# Reviewing a helical minibinder against a Synechococcales chemotaxis protein

A glycine sits midway along the binding site of this Synechococcales chemotaxis protein, leaving helical backbone exposed beside a strip of leucines. A 66-residue minibinder lays two helices across this surface.

Target sequence: MAGIRDQAFMATCGRLATLLNLSASTARQRVDYQASQQGIKDAAGRLEIAEQMLEAAKAKSVQQGRLLDAQLNALENEANFLDED

Starting binder: NEEELEEQIEAWEKRLERALRLTRKARRKGSGSKLDILRSMIEIIRMNLSFYRILLARARREKAAQ

Predicted structure:
């Protein structure tokens, strides 16, 4: 099964590992565990799960950025109250 | 894709600039509690920048290997 999908699977798991701050093998194990829980055994399904997990991790990073934006806004508003006329 | 990653890097860089500006103001006013909060925020921002920069470098290498 060393084909185009195996290369895509490994690349997706590598990106997931980077975003979650995990080793590539740990990220792959998490993807395979999730696939097992859904009864998914084929290469196309495993790749889709890896891609879904990567997109979920990206979404969480975006959420964290939005939270930080709100915190920055609050701090900026506090900093400005003495400077406002 | 590369465009999405570049957009994320830009957004996180803007957050860093805002946090550093607030840090300079908090230092001038001597607000130690705000400095602690800002230090924690900057750590998170720099971690996210590192992750997206690594992802962008990977995407460029994969494209070049085609």
């Amino acid at each position: 099964m060393a084909g185009i999908r195996d290369q895509a699977f490994m690349a997706t798991c590598g990106r997931l590992a980077t975003l979650l701050n995990l080793s590539a093998s740990t990220a792959r194990q998490r993807v395979d565990y999730q696939a097992s829980q859904q009864g998914i055994k084929d290469a196309a399904g495993r790749l889709e799960i890896a891609e879904q997990m990567l997109e979920a991790a990206k979404a969480k990073s975006v959420q964290q950025g939005r939270l930080l934006d709100a915190q920055l806004n609050a701090l900026e508003n506090e900093a400005n109250f003495l400077d406002e006329d | 894709n590369e465009e999405e990653l570049e957009e994320q890097i830009e957004a996180w860089e803007k957050r860093l600039e805002r946090a550093l500006r607030l840090t300079r103001k908090a230092r001038r006013k001597g607000s130690g509690s705000k400095l602690d909060i800002l230090r924690s925020m900057i750590e998170i921002i720099r971690m996210n920048l590192s992750f997206y920069r690594i992802l962008l470098a990977r995407a460029r290498r994969e494209k070049a290997a085609q």

All structures and outcomes here come from computational prediction, with nothing measured at the bench. Each mutant carries substitutions in the binder and is compared with the reference, the best design up to that point.

## 1. K29L, L55S and R58L

Binder K29, in helix 1, grazes target L82. In helix 2, L55 rests on target R15, T18 and L19, while R58 hydrogen-bonds to the target's A11 backbone. Predicted binding is essentially unchanged. S55 hydrogen-bonds to target R15, perhaps offsetting lost packing, and neither new leucine makes steady contact.

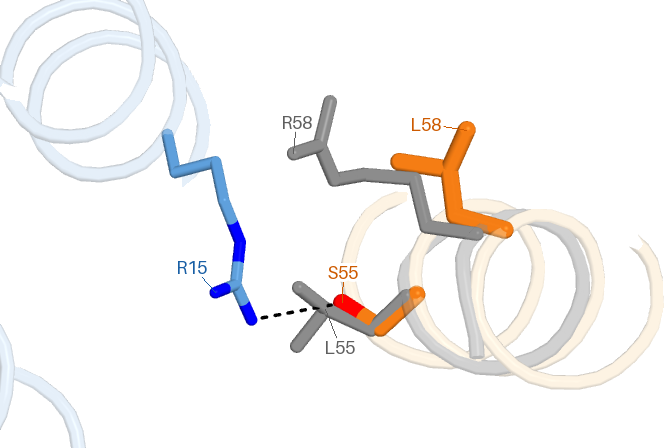
L55S and R58L near target R15, with the old binder laid onto the new pose, old side chains gray, new ones orange and target residues blue. Throughout, dashed lines are the polar contacts of just the one model drawn; some don't hold up in repeat predictions, and the text doesn't count them.

## 2. F51M, R58F and E62D

Along binder helix 2, F51 touches target L19 and N21, R58 meets target A11 and G14, and E62 pairs with target R15. The mutant performs on a par with the reference in silico. F58 makes little contact, but M51 covers target T18 and L19 and D62 keeps the salt bridge, which may suffice.

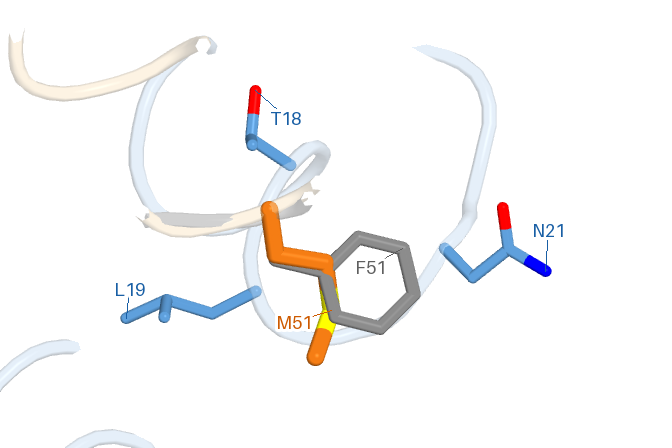
F51M with target T18, L19 and N21.

## 3. E4R, K25I and I54A

Binder E4 skims target K58, K25 forms a salt bridge with target D83, and I54 leans on target T18. The combination is computed to be neutral. R4 and A54 have little or no contact, while I25 finds target A79, possibly trading charge pairing for nonpolar packing.

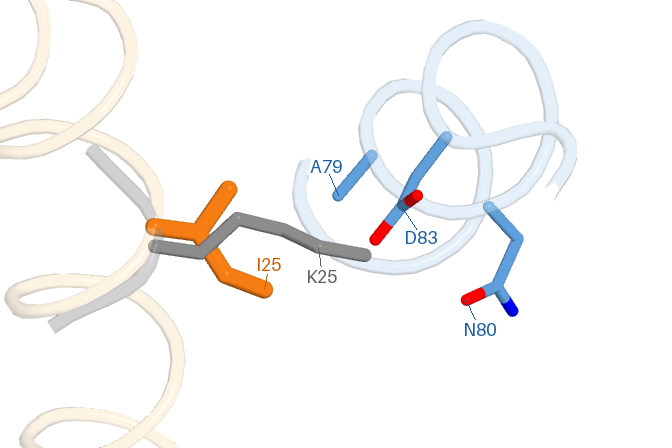
K25I with target A79, N80 and D83.

## 4. K25I, R58F and E62D

Binder K25 and E62 pair with target D83 and R15, respectively, and R58 bonds to target A11. The modelled interface holds roughly level. I25 meets target A79, F58 lies against target R15 and T18, and D62 retains the bridge, so new packing may balance the lost polar contacts.

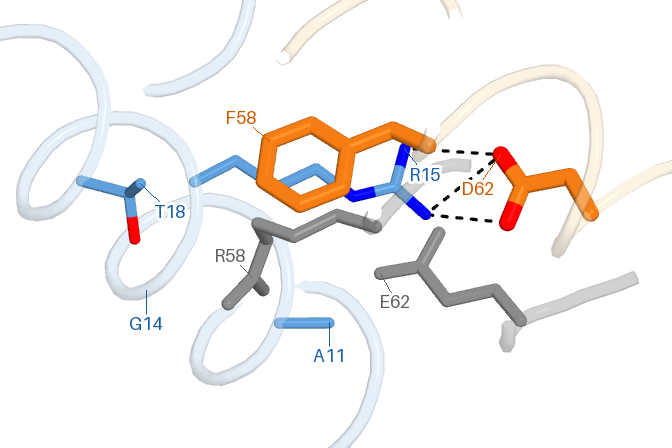
R58F and E62D with target A11, G14, R15 and T18.

## 5. Q8S and A59W

Binder Q8, in helix 1, only brushes target V62, and A59, in helix 2, has no lasting partner. These substitutions are expected to make little difference. Neither new side chain engages the target, probably because both positions are peripheral.

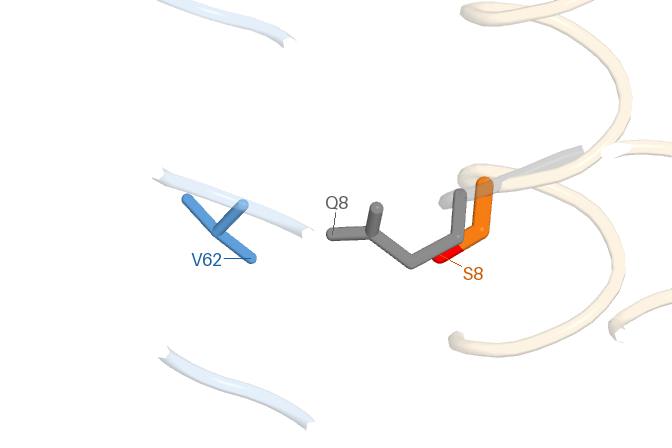
Q8S with target V62.

## 6. L22Y, M41N and L55Y

Three nonpolar binder residues change: L22 against target L75 and E76, M41 against target L68, Q71 and L72, and L55 against target R15, T18 and L19. The mutant underperforms in silico. Y22 reaches target F81 and L82, N41 bonds to target Q71 but leaves L72, and Y55 moves to target K58. Binder R15 and R18 also lose contacts, suggesting that the altered side chains disturb how the helices sit.

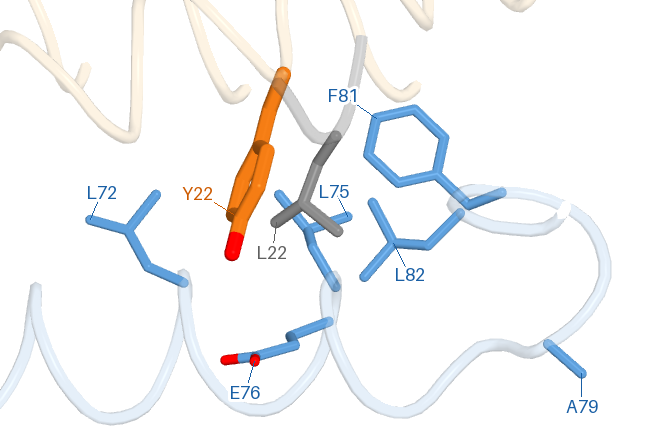
L22Y with target L72, L75, E76, F81 and L82.

## 7. W12F and K29R

In binder helix 1, W12 covers target G65 and L68, while K29 scarcely reaches target L82. The pair is predicted to boost binding and becomes the reference. F12 keeps only the glycine contact, but R29 lies along target L82 and forms a salt bridge with target D83. Arginine's reach and broad charged group plausibly suit this acidic end, although neither substitution is tested alone.

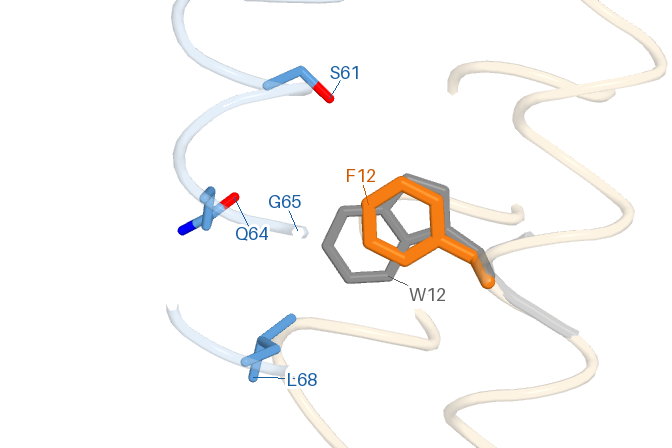
W12F with target S61, Q64, G65 and L68.

## 8. E4Y, I44H and F51L

Binder E4 lies at the edge of target K58, I44 touches target Q64, and F51 spans target T18, L19 and N21. The modelled interface deteriorates. Y4 gains target L19 and K58, but H44 and L51 make only glancing contact. Binder N48 loses its hydrogen bonds to target S61 and Q64, a likely part of the cost.

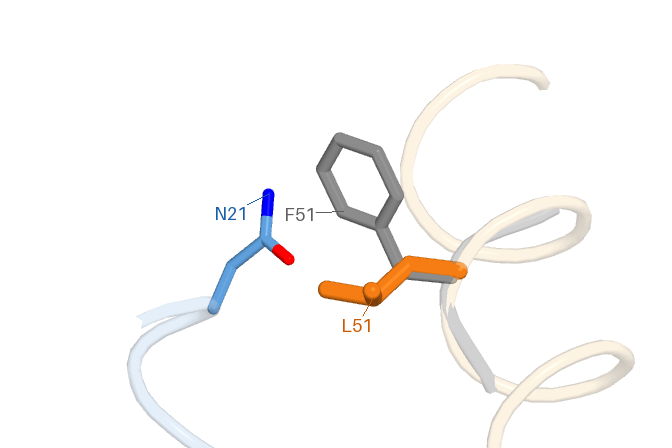
F51L near target N21, with the old binder laid onto the new pose.

## 9. R15W and A19M

Binder R15 bonds to the backbone of target G65, touches target L72 and pairs with target D69. One turn along, binder A19 grazes the same leucine. The substitutions are predicted to diminish binding sharply. No reliable pose emerges, so new contacts cannot be assigned. Tryptophan cannot replace the salt bridge, and either larger side chain might crowd the interface.

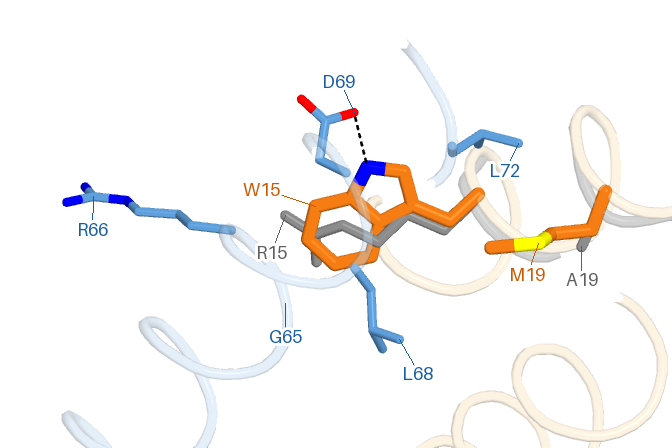
R15W and A19M with target G65, L68, D69 and L72.

## 10. F12G, M41F and F51Q

Binder F12 sits over target G65, M41 over target L68, Q71 and L72, and F51 over target T18, L19 and N21. This mutant outperforms the reference in silico and replaces it. G12 has no steady partner, F41 keeps methionine's partners, and Q51 hydrogen-bonds to the backbone of target T18. That directional bond may help position helix 2, though the three effects are not separated here.

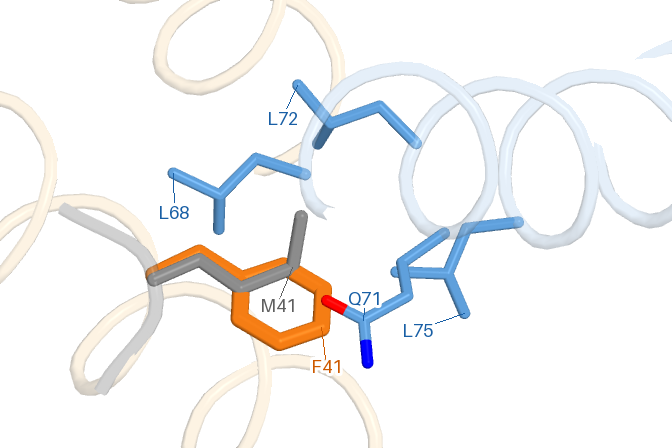
M41F with target L68, Q71, L72 and L75.

## 11. S50R and R58F

Binder S50 makes no sustained contact, and R58 now bonds to the backbone of target G14. The pair is computed to be strongly unfavorable. R50 meets target N21 and F58 meets target R15 and T18, while binder N48 and L38 lose target Q64 and L75, respectively. Phenylalanine cannot keep the backbone bond, but it is tolerated in mutants 2 and 4, so any cost probably depends on the surrounding sequence.

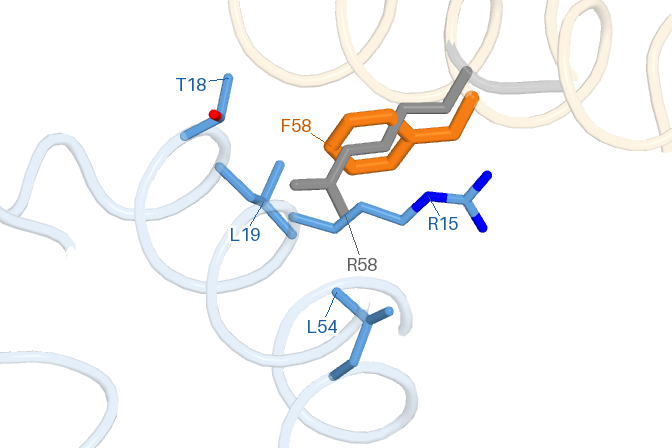
R58F near target R15, T18, L19 and L54, with the old binder laid onto the new pose.

## 12. F41M and Y52N

Binder F41 covers target L68, Q71 and L72, and Y52 hydrogen-bonds to target S61. Computed binding stays about the same, so the reference stands. M41 keeps all three partners, whereas N52 disengages. Position 41 appears to accept either nonpolar side chain, and the bond to target S61 seems dispensable here.

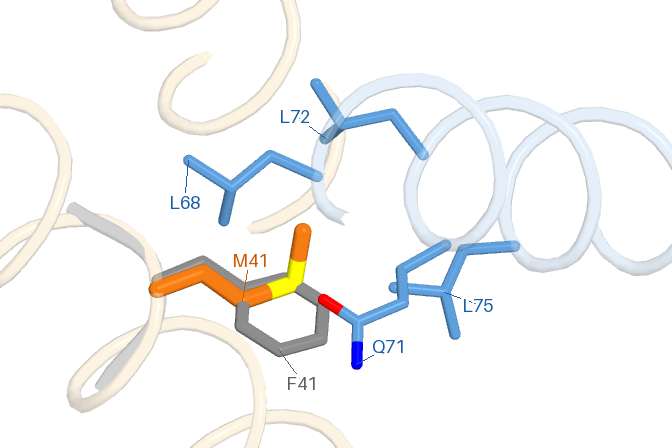
F41M with target L68, Q71, L72 and L75.

## 13. I44L, Q51F and R58F

Binder I44 contacts target L68, while Q51 and R58 bond to the target backbone at T18 and G14. The modelled interface deteriorates greatly. L44 keeps its partner, F51 turns to target L19, A57, K58 and S61, and F58 rests on target R15 and T18. The added packing apparently cannot make up for losing both backbone bonds.

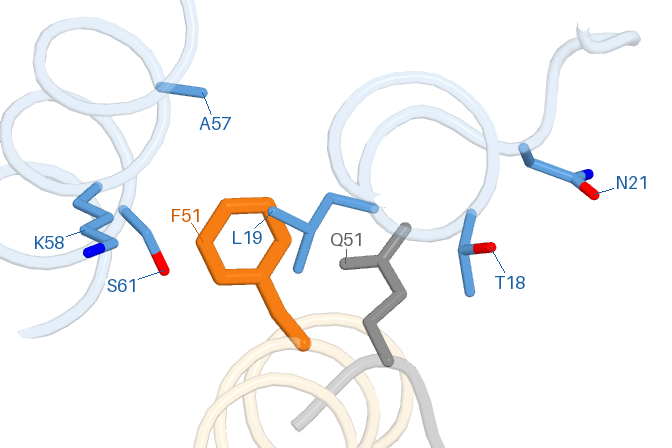
Q51F with target T18, L19, A57, K58 and S61.

## 14. F41Y and L55G

Binder F41 nestles against target L68, Q71 and L72, and L55 against target R15, T18 and L19. These substitutions are expected to hurt considerably. Y41 exchanges its two leucine partners for target L75, G55 hardly reaches the target, and binder Q51 loses target T18. The added hydroxyl may suit the leucines poorly, and glycine may both remove packing and loosen helix 2.

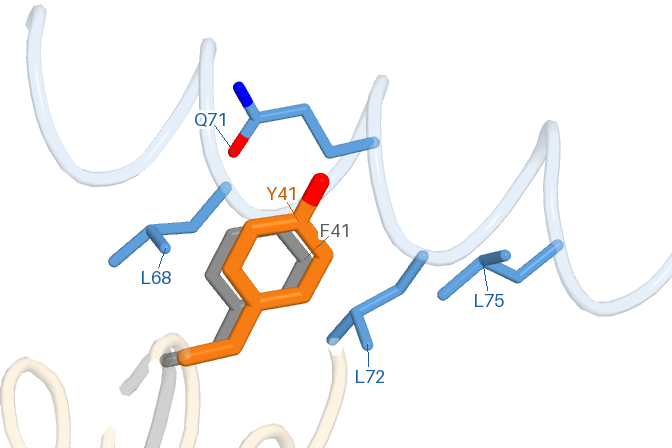
F41Y with target L68, Q71, L72 and L75.

## 15. M47Y and Y52F

Binder M47 brushes target N21, and Y52 bonds to target S61. The result is computed to be unfavorable. Y47 remains marginal, while F52 touches target S61 without a hydrogen bond. Mutant 12 tolerates losing that bond, so the contacts do not explain this decline.

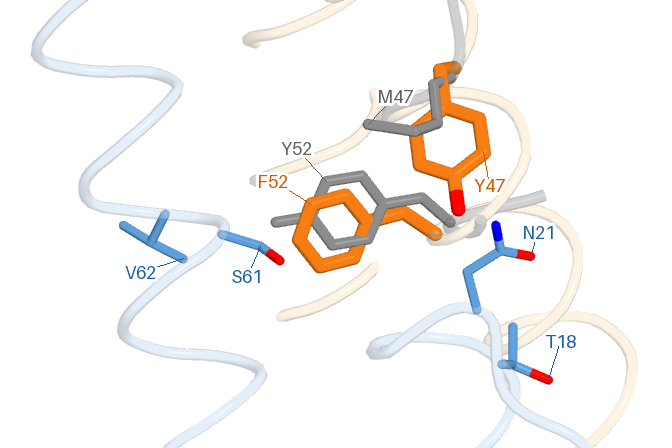
Y52F and M47Y with target T18, N21, S61 and V62.

## 16. Q51L, R58F and E62D

Binder Q51 and R58 hold the target backbone at T18 and G14, and E62 pairs with target R15. In silico, the mutant underperforms by a wide margin. L51 lies on target T18 and L19, F58 touches target R15, and D62 preserves the bridge. As in mutant 13, the missing backbone bonds are the likely cause.

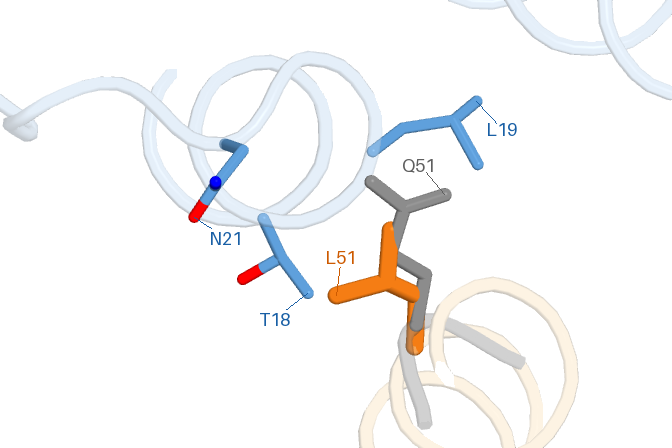
Q51L with target T18, L19 and N21.

## 17. R15E, K25R and K34E

Binder R15, K25 and K34 form salt bridges with target D69, D83 and E78, respectively. Together the substitutions are predicted to diminish binding severely. The binder cannot be placed with confidence, leaving its contacts unknown. K25R conserves charge, so repulsion between the new glutamates and the target's acidic surface is the more plausible explanation.

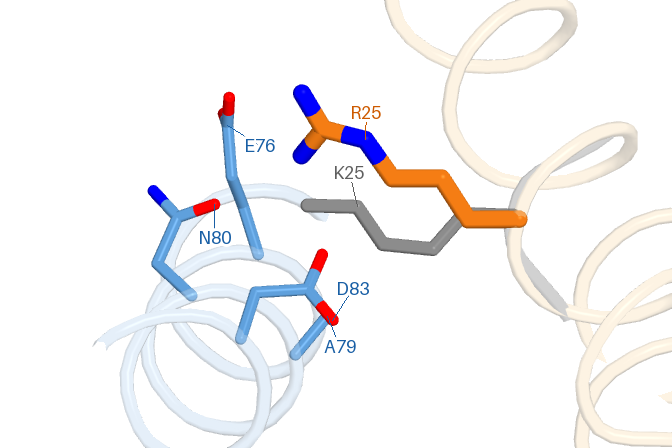
K25R near target E76, A79, N80 and D83, with the mutant laid onto the earlier design's pose.

## 18. K25I and L55D

Binder K25 engages target N80 and D83, while L55 covers target R15, T18 and L19. The pair is computed to be highly unfavorable. I25 has no stable partner, D55 only skims target R15 and K58, and binder Q51, I54 and R58 all lose contacts. K25I is tolerated on the starting design, which points tentatively to aspartate, a poor match for a partly nonpolar patch.

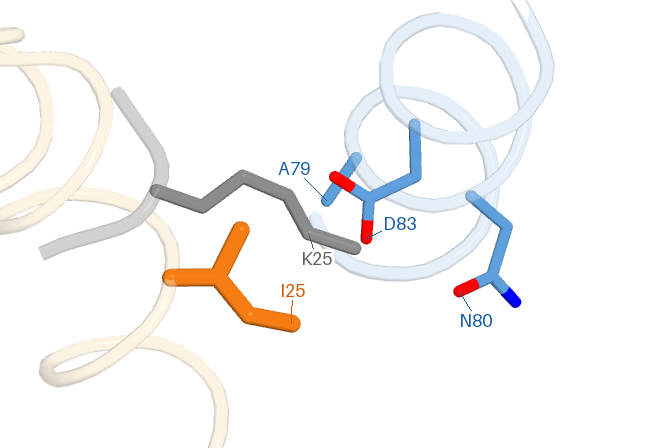
K25I with target A79, N80 and D83.

## 19. N1S and Q51F

Binder N1, at the chain's start, has no regular contact, whereas Q51 bonds to the backbone of target T18. The substitutions are expected to hurt binding. S1 remains unengaged, and F51 leaves target T18 for N21. Since position 1 is off the interface, this is the clearest suggestion that glutamine's hydrogen bond matters.

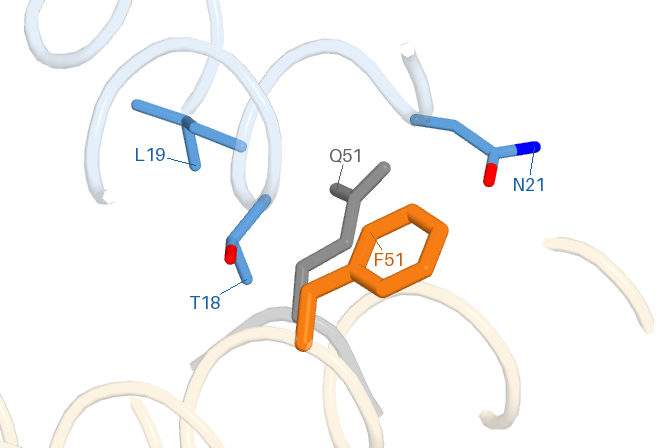
Q51F with target T18, L19 and N21.

## The final design and what the target wants

Mutant 10 is the best overall and far outperforms the starting design in silico, with a confidently predicted interface. It carries W12G, K29R, M41F and F51Q.

Final binder: NEEELEEQIEAGEKRLERALRLTRKARRRGSGSKLDILRSFIEIIRMNLSQYRILLARARREKAAQ

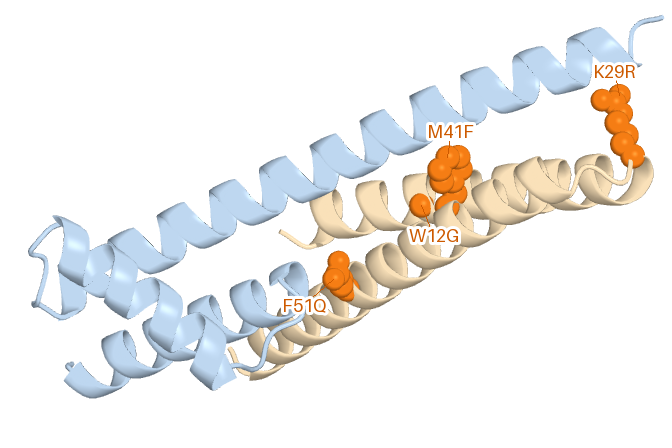
The final complex, with the target pale blue, the binder pale orange and side chains that differ from the start as orange spheres.

The predictions favor positive side chains along the target's acidic stretch. Binder R15 pairs with target D69, R18 and R21 with target E76, K34 with target E78, and K25 and R29 with target D83. The target's leucine strip, L68, L72 and L75, suits nonpolar partners: binder L38, I44, and phenylalanine or methionine at 41. Binder position 12 appears not to need a ring over target G65.

Further along helix 2, the models favor hydrogen bonds from binder N48 to target Q64, and from Q51 and R58 to the target backbone at T18 and G14. Binder L55 supplies packing beside them, and an acidic residue at 62 pairs with target R15.

The warnings all come from combined substitutions. In the binder, the predictions argue against reversing the charges at 15 and 34, adding bulk at 15 and 19, putting polar groups at 41, or placing glycine, aspartate or tyrosine at 55. Once Q51 and R58 both hold the target backbone, they also disfavor exchanging either for a hydrophobic side chain.